The target is a tail terminator from an unclassified tailed phage of the class Caudoviricetes, and the sequence used may be just one domain of the protein. Its site combines helical surface with neighboring loops and strands, offering exposed hydrophobic side chains, backbone groups and an acidic residue. All structures and binding outcomes here are computational predictions, not measurements.

Target sequence: MSNTADIANIIRQQIGAGVFMSLGARNLRHGSIAALPDAEALPSLTFEATILPMTKSGQRASAARTMRVTVGLNASDYYDIAVTYPQRGDRYGLKDPVIHLSLQDVDCEQLARTLLALDYNGEEVLNPRYV

The starting design is a helical minibinder of 67 residues: MFEEGYKLYEKFDENNPETVHEFFRHFRFSPGKLIEFFKELAKRDPEKFKKFLKVMIKEIERIESVQ

The predicted pose of the binder on its target:
């Protein structure tokens, strides 16, 4: 269990500061985390992201939405990614979280790109000419 | 491309780090263009850009801490 911090730091390094800055990330924590109600706990990096969803017309939403991102190292040495937020009106914390995104077996080489697209509405062309 | 960058820069508030995060979101798929834009900002208004860099560095240091 001392290695959950080591694993989380590897995950942080693979994601990169630019991605965290893009997501407005805060409260980076390590742990053995079951990211979804029925999932097994994995050594993970978790953090809060400030996401400004894009409308289908490409305009930004008027309000940021805080979501919890959990990136866990699975037994196959790939990453499972969960992005969740609490259900509205769940004052006692009894309801399962809303799942914004759940991906399994993400390659470490695709991790940063996957996270950069969390608020992508599907209308932007993501191609090399923007690099 | 830089027209939107200048609109974001007009909104920069050294007391609100989200105004710096917006640049990274805007240029998220174009890091080379972000570097070019930073060079333009440094030429146009070095004192404002110095404040911007100070906030940016503080935010990067904050992100490097995993609890």
């Amino acid at each position: 269990m001392s290695n959950t911090a080591d694993i989380a730091n590897i995950i942080r390094q693979q994601i990169g500061a630019g991605v965290f800055m893009s997501l407005g990330a805060r409260n980076l924590r390590h742990g053995s985390i079951a990211a979804l109600p029925d999932a097994e706990a994995l050594p993970s990096l978790t953090f809060e992201a400030t996401i400004l969803p894009m409308t289908k017309s490409g305009q930004r939403a008027s309000a940021a939405r805080t979501m919890r991102v959990t990136v866990g190292l699975n037994a196959s040495d790939y990453y499972d990614i969960a992005v969740t937020y609490p259900q509205r009106g769940d004052r006692y914390g009894l309801k399962d979280p809303v799942i914004h995104l759940s991906l399994q077996d993400v390659d470490c080489e695709q991790l940063a790109r996957t996270l950069l697209a969390l608020d992508y509405n599907g209308e932007e062309v993501l191609n090399p000419r923007y690099v | 491309m830089f027209e939107e960058g200048y609109k974001l820069y007009e909104k920069f508030d050294e007391n609100n780090p989200e105004t710096v995060h917006e640049f990274f979101r805007h240029f998220r798929f174009s890091p080379g263009k972000l570097i070019e834009f930073f060079k333009e900002l440094a030429k146009r208004d070095p004192e404002k850009f110095k404040k911007f860099l100070k906030v940016m560095i503080k935010e990067i240091e904050r992100i490097e801490s995993v609890q």

The binder's second and fourth helices meet around target Met21, while its tail lies along target Leu28 to His30. Each step changes the best design so far, called the parent. Swaps always refer to the binder.

## Step 1: the fourth helix

Met56Gln, Ile60Phe and Arg62Pro go in together. In the parent, Met56 grazes target Met21, Ile60 rests against it, and Arg62 hydrogen-bonds to the backbone of target Ala25. The variant ranks far lower, with no reliable pose. Proline probably disrupts the helix, and phenylalanine may crowd Met21, but their effects cannot be separated.

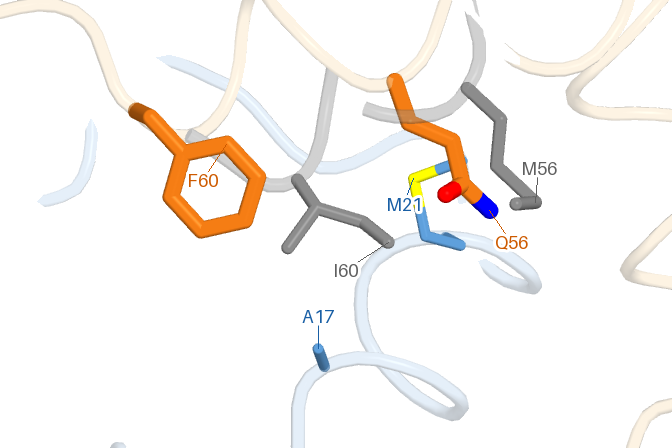
Ile60Phe and Met56Gln, overlaid on the earlier pose near target Ala17 and Met21, with old side chains gray, new ones orange and target residues blue. The close-ups each come from a single predicted structure, whose polar contacts are dashed; the text goes by what most predictions agree on, which may be fewer bonds.

## Step 2: positions 29, 62 and 64

The swaps are Phe29Glu, Arg62Phe and Glu64Ile. Phe29 leans on target Leu116, Arg62 bonds to target Ala25, and Glu64 only brushes target Arg12. The calculation strongly disfavors the set and cannot place the binder with confidence. Burying a carboxylate against leucine would be costly, and phenylalanine cannot replace the arginine's hydrogen bond.

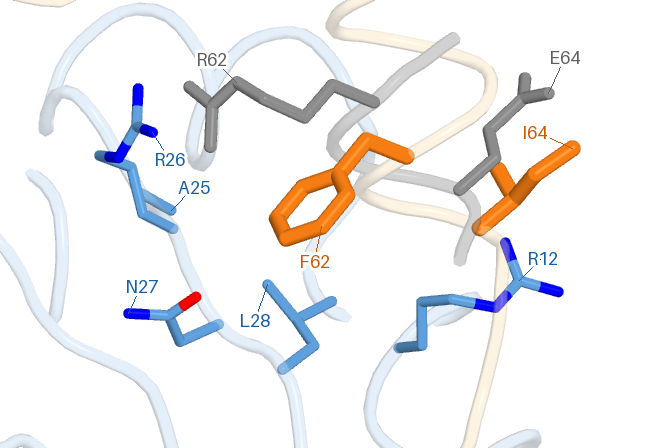
Arg62Phe and Glu64Ile beside target Arg12, Ala25 and Arg26.

## Step 3: positions 21, 25 and 59

His21Trp, Arg25Gln and Glu59Asp alter three contacting residues. His21 hydrogen-bonds to the backbone of target Met21 and touches Gly24, Arg25 forms a salt bridge with target Asp119, and Glu59 lies against Met21. This design scores far below the parent. Its pose is uncertain, though glutamine necessarily gives up the charge pairing and tryptophan may be too bulky so near the target's backbone.

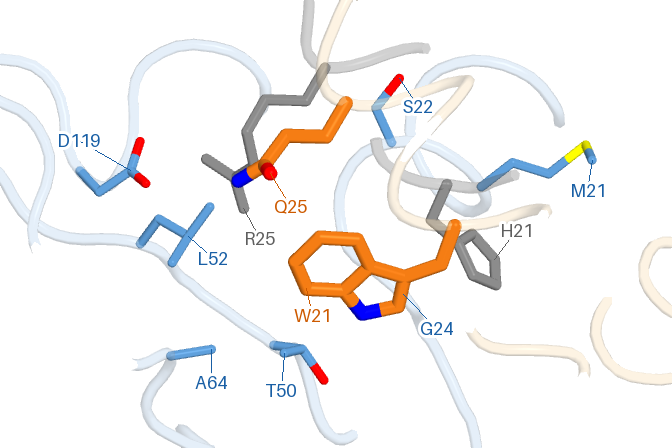
His21Trp and Arg25Gln with target Met21, Gly24 and Asp119.

## Step 4: positions 33, 62 and 64

Lys33Leu, Arg62Tyr and Glu64Phe replace a residue with no lasting contact, the partner of target Ala25, and a glancing neighbor of target Arg12. The combination is expected to reduce affinity. No dependable pose emerges, so the cause is open, but three charges have given way to largely hydrophobic groups that may find nowhere to bury.

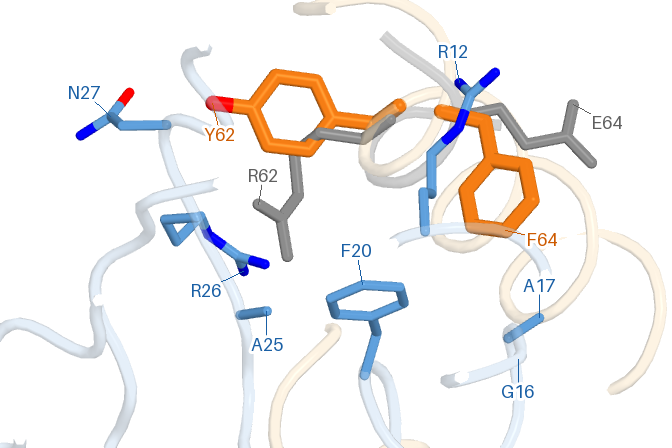
Glu64Phe and Arg62Tyr near target Arg12, Ala17 and Ala25.

## Step 5: positions 23, 25 and 63

Phe23Val, Arg25Lys and Ile63Val each shrink a side chain. Phe23 has no regular target contact, Arg25 pairs with target Asp119, and Ile63 sits on target Phe20 and Met21. The variant ranks higher and becomes the parent.

Lys25 keeps the salt bridge, adds a hydrogen bond to the backbone of target Ser22, and touches target Tyr130. Val63 retains both hydrophobic partners, while Val23 stays out of the interface. Binder Arg28 now bonds to the backbone of target Leu116, and binder Glu64 reaches target Ala17. Smaller side chains may let the helices seat better, although no one swap can take the credit.

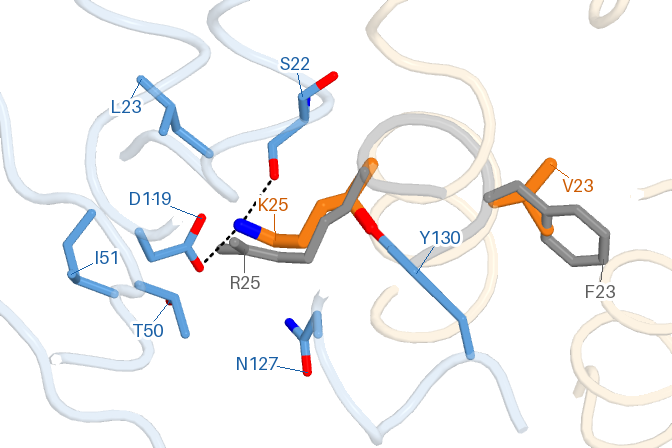
Arg25Lys and Phe23Val with target Ser22, Asp119 and Tyr130.

## Step 6: positions 8 and 29

Leu8Ile changes a residue off the interface, and Phe29Tyr adds a hydroxyl to a ring lying on target Leu116 and Tyr120. The design scores level with the parent, which stays. Tyr29 hydrogen-bonds to the Leu116 backbone, but it leaves Tyr120, and binder Arg28 loses its own bond to Leu116. The gain and losses seem to cancel.

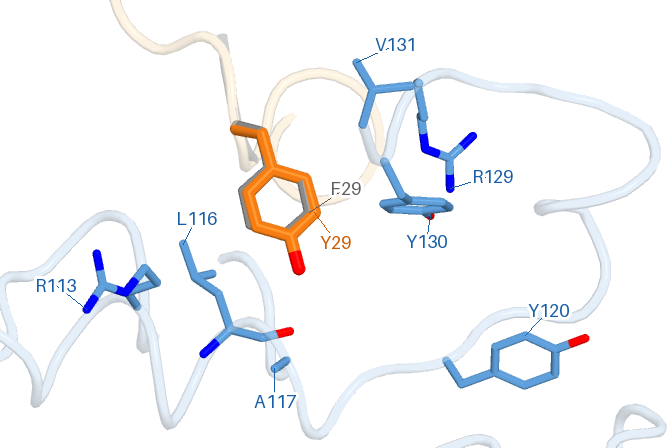
Phe29Tyr beside target Leu116 and Tyr120.

## Step 7: positions 25 and 63

Lys25Ile and Val63Thr come next. Lys25 engages target Ser22, Asp119 and Tyr130, while Val63 covers target Phe20 and Met21. The pair is expected to reduce affinity sharply. Ile25 merely touches Ser22, with no salt bridge or hydrogen bond, and Thr63 keeps only Phe20. Both look mismatched, putting hydrocarbon beside a charge and a hydroxyl on a hydrophobic patch.

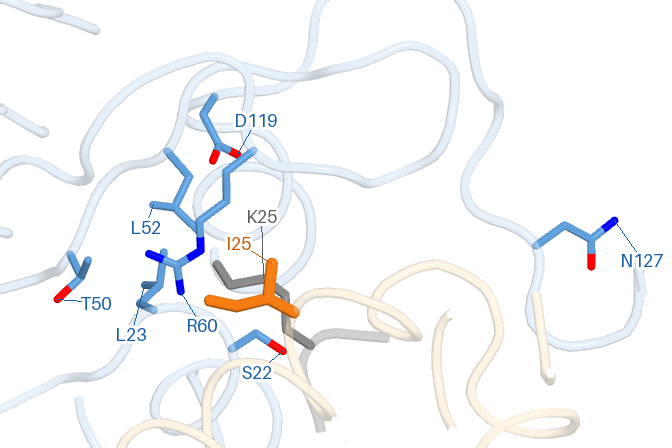
Lys25Ile with target Ser22 and Asp119.

## Step 8: positions 8, 14 and 24

Leu8Ile and Glu14Pro affect residues without stable target contacts. They accompany Phe24Tyr, at a residue that lies on target Met21 and bonds through its backbone to target Ser22. The calculation neither favors nor disfavors the set, and the parent is kept. Tyr24 preserves those contacts and extends to target Gly18, while binder Glu64 leaves target Ala17. There appears to be room for the hydroxyl, but little use for it.

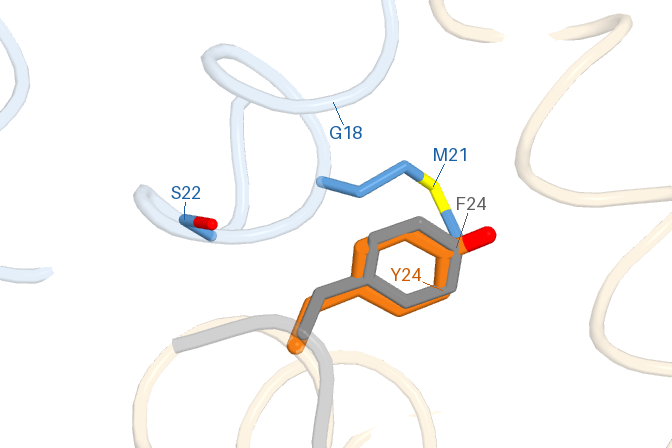
Phe24Tyr over target Gly18, Met21 and Ser22.

## Step 9: positions 62 and 63

Arg62Tyr replaces the hydrogen-bond donor to target Ala25, and Val63Ile enlarges the residue on target Phe20 and Met21. The result ranks lower. Tyr62 meets target Arg26 and hydrogen-bonds to Asn27, Ile63 keeps the valine's partners, and binder Glu59 gains a salt bridge to Arg26. However, binder Gln67 loses its backbone-to-backbone bond with target His30, despite forming another bond to that residue. A shifted tail might outweigh the gains, but the contacts give no clear explanation.

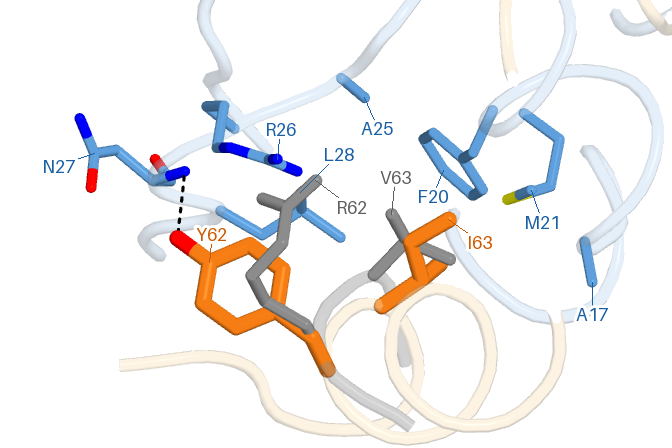
Val63Ile and Arg62Tyr near target Phe20, Met21, Arg26 and Asn27.

## Step 10: positions 25, 29 and 64

This step combines Lys25Asn, Phe29Leu and Glu64Phe. The old residues pair with target Asp119, cover target Leu116 and Tyr120, and touch target Ala17, respectively. The design falls far below the parent in rank and has no trustworthy pose. Asparagine is short and neutral, so losing the salt bridge is again a plausible contributor.

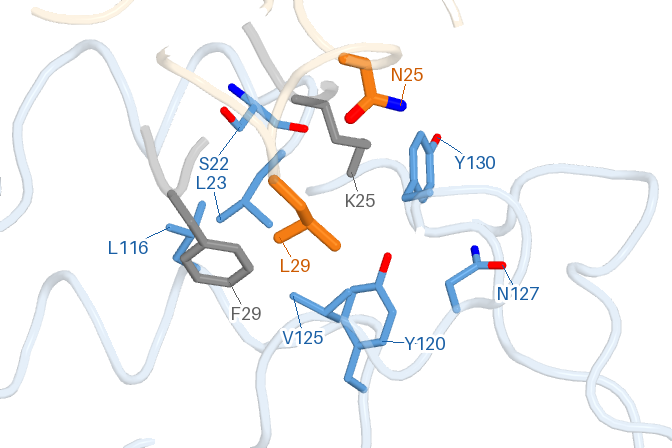
Lys25Asn and Phe29Leu with target Ser22, Leu116 and Tyr120.

## Step 11: positions 21, 29 and 60

The swaps are His21Tyr, Phe29Met and Ile60Met. His21 bonds to the backbone of target Met21, Phe29 rests on target Leu116 and Tyr120, and Ile60 meets Met21. The calculation heavily disfavors the trio. All three keep their packing partners, but Tyr21 lacks the hydrogen bond, which may be the main cost. Binder Val63 shifts from Met21 to target Ala17 and Leu28, and a new salt bridge between binder Glu64 and target Arg12 does not compensate.

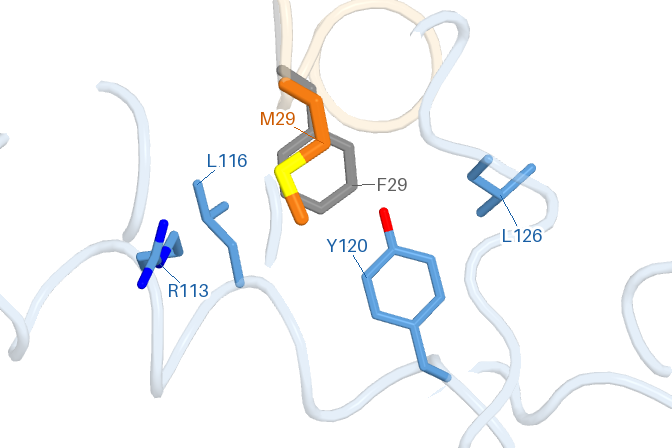
Phe29Met beside target Leu116, Tyr120 and Leu126.

## Step 12: positions 21 and 28

His21Tyr is paired with Arg28Leu. His21 bonds to target Met21, while Arg28 bonds to the backbone of target Leu116 and forms a second salt bridge with target Asp119. A large drop in affinity is predicted, and the pose is unresolved. Removing two polar anchors at once probably leaves too little to orient the binder.

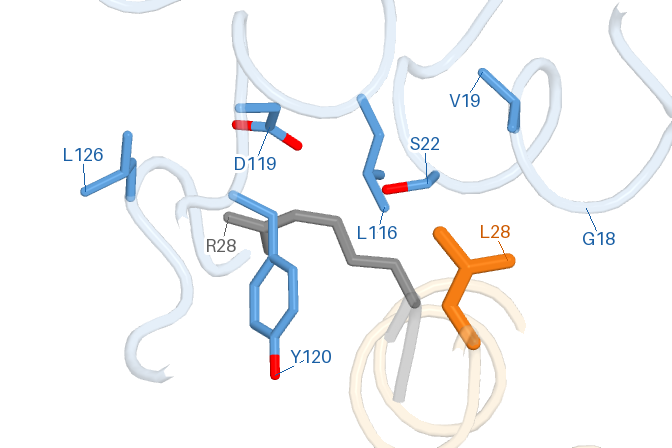
Arg28Leu near target Leu116, Asp119 and Tyr120.

## Step 13: positions 18 and 29

Glu18Ala changes a residue with no persistent contact, and Phe29Met again replaces the ring on target Leu116 and Tyr120. The ranking is essentially unchanged, so the parent remains. Met29 keeps both partners, reaches target Leu126 and bonds through its backbone to target Asn127. A flexible hydrophobic chain seems adequate here, which points to the other swaps as the likelier trouble in step 11.

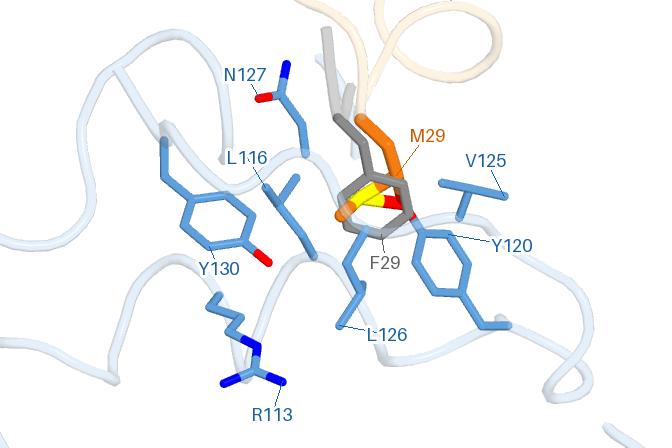
Phe29Met among target Leu116, Tyr120, Leu126 and Asn127.

## Step 14: positions 18 and 60

Glu18Lys reverses a charge outside the interface, and Ile60Leu reshapes a side chain on target Met21. The variant scores above the parent and replaces it. Leu60 stays on Met21, and Lys18 makes no regular contact. Binder Val63 moves from Met21 to target Ala17 and Leu28, while the bond from binder Phe24 to target Ser22 and the contact of binder Glu64 with Ala17 lapse. Leucine may suit the helix better, or the charge may help indirectly. The contacts do not settle it, since Val63 shifted the same way in step 11.

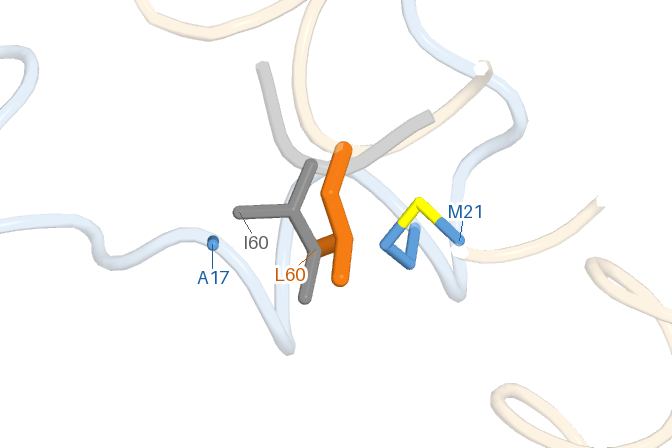
Ile60Leu next to target Ala17 and Met21.

## Step 15: positions 24 and 38

Phe24Tyr alters the ring on target Met21 and Ser22, and Phe38Leu changes a residue away from the target. Predicted affinity holds about steady, and neither swap is adopted. Tyr24 trades Ser22 for target Gly18, binder Phe29 reaches target Glu124, and binder Arg28 loses its salt bridge. As in step 8, tyrosine looks tolerated without being useful.

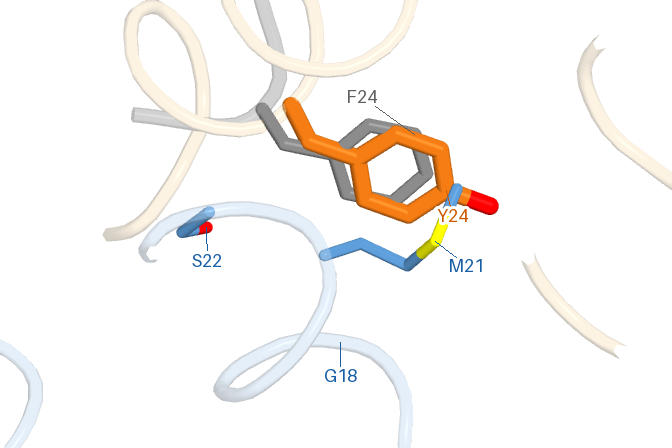
Phe24Tyr against target Gly18, Met21 and Ser22.

## Step 16: positions 21 and 62

His21Leu and Arg62Asp are made together. His21 bonds to target Met21 and touches Gly24, whereas Arg62 now only skims target Arg26. This design ranks much lower. Leu21 retains just its packing on Met21, Asp62 has no lasting contact, and binder Arg28 loses its bonds to target Leu116 and Asp119. The histidine may help position its whole helix, though the charge reversal could also contribute.

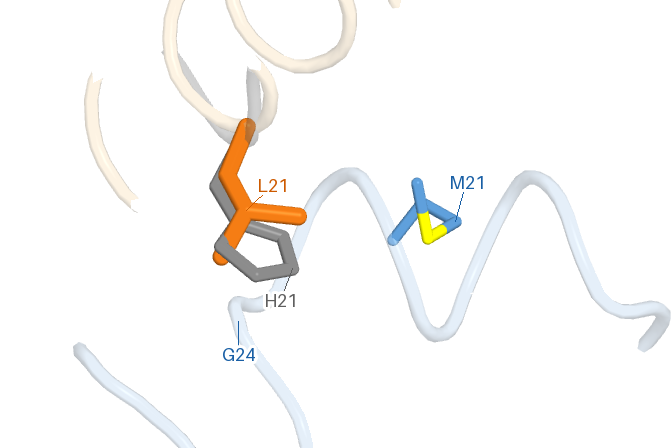
His21Leu beside target Met21 and Gly24.

## Step 17: positions 24, 63 and 67

The swaps are Phe24Ile, Val63Ile and Gln67Met. Phe24 covers target Met21 and Ser22, Val63 nestles among target Ala17, Phe20 and Leu28, and Gln67 pairs its backbone with target Leu28 and His30. The variant scores well below the parent. Ile24 keeps its partners, Ile63 sits on Phe20 and Met21, and Met67 lies against target Ala8, Asn9, Arg12, Leu28 and Leu45 without the backbone pairing. Binder Lys25 and Arg62 gain hydrogen bonds, but these apparently cannot offset a displaced tail or the missing ring.

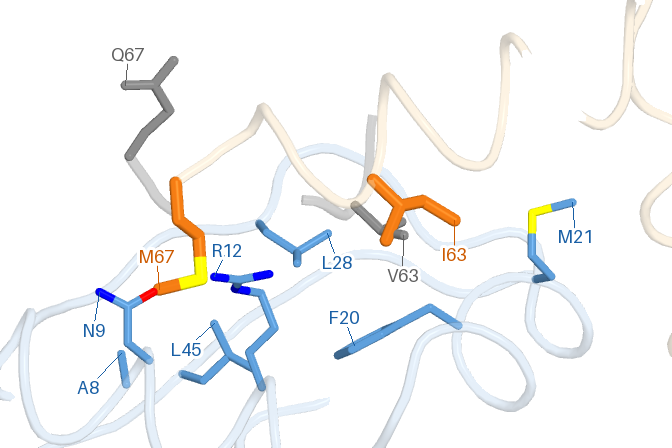
Val63Ile and Gln67Met with target Arg12, Phe20, Leu28 and Leu45.

## Step 18: positions 28, 63 and 65

Arg28Met, Val63Ile and Ser65Ala are combined. Arg28 holds target Leu116, Asp119 and Tyr120, Val63 meets target Ala17, Phe20 and Leu28, and Ser65 grazes target Arg12 and Leu28. The set is expected to reduce affinity greatly. Met28 touches target Gly18 and Leu116 but makes neither polar bond, Ile63 adds target Met21, and Ala65 remains peripheral. Binder His21 and Lys25 also lose their hydrogen bonds, suggesting that the polar anchors support one another.

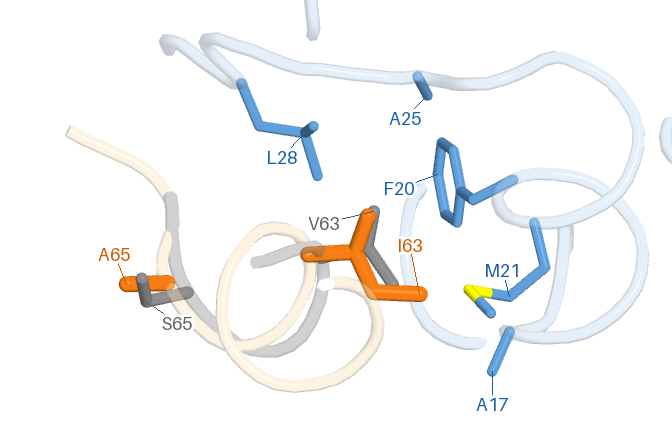
Val63Ile and Ser65Ala near target Ala17, Phe20, Met21 and Leu28.

## What the target wants

The best design comes from step 14 and carries Glu18Lys, Phe23Val, Arg25Lys, Ile60Leu and Ile63Val. It ranks far above the start and has a confidently predicted interface.

Final sequence: MFEEGYKLYEKFDENNPKTVHEVFKHFRFSPGKLIEFFKELAKRDPEKFKKFLKVMIKELERVESVQ

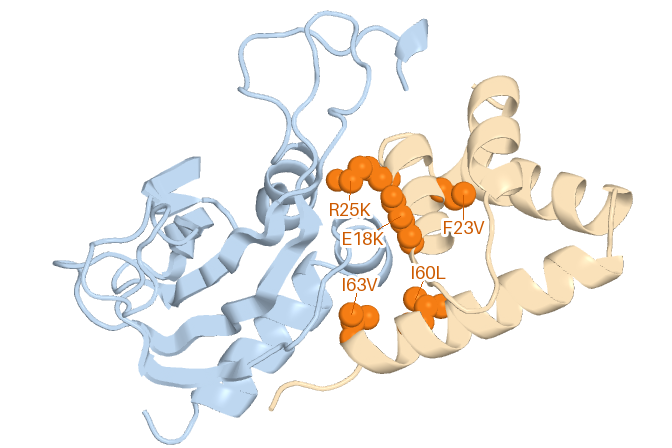
The final complex, with the target pale blue, the binder pale orange and side chains that differ from the start as orange spheres.

The predictions favor three polar anchors on the binder: His21 bonding to the backbone of target Met21, Lys25 to target Ser22 and Asp119, and Arg28 to target Leu116 and Asp119. Every variant that removes the histidine or either positive charge ranks far lower, although each carries other swaps too.

Around these anchors, the calculation favors fitted hydrophobic contacts. Target Met21 is enclosed by an aromatic ring at binder position 24, the side chain of Glu59, and Leu60. A compact valine at 63 suits target Ala17, Phe20 and Leu28. Position 29 takes phenylalanine, tyrosine or methionine against target Leu116. In the tail, Val66 lies among target Arg12, Leu28, Arg29, His30 and Leu45, and Gln67 pairs backbone to backbone with Leu28 and His30.

The predictions argue against trading polar anchors for hydrophobic bulk, putting polar or charged groups on the hydrophobic patches, and disturbing the tail's backbone pairing. Designs that replace Arg62, put large hydrophobic residues at 64 or restore isoleucine at 63 are also disfavored, though none of these changes is tested alone.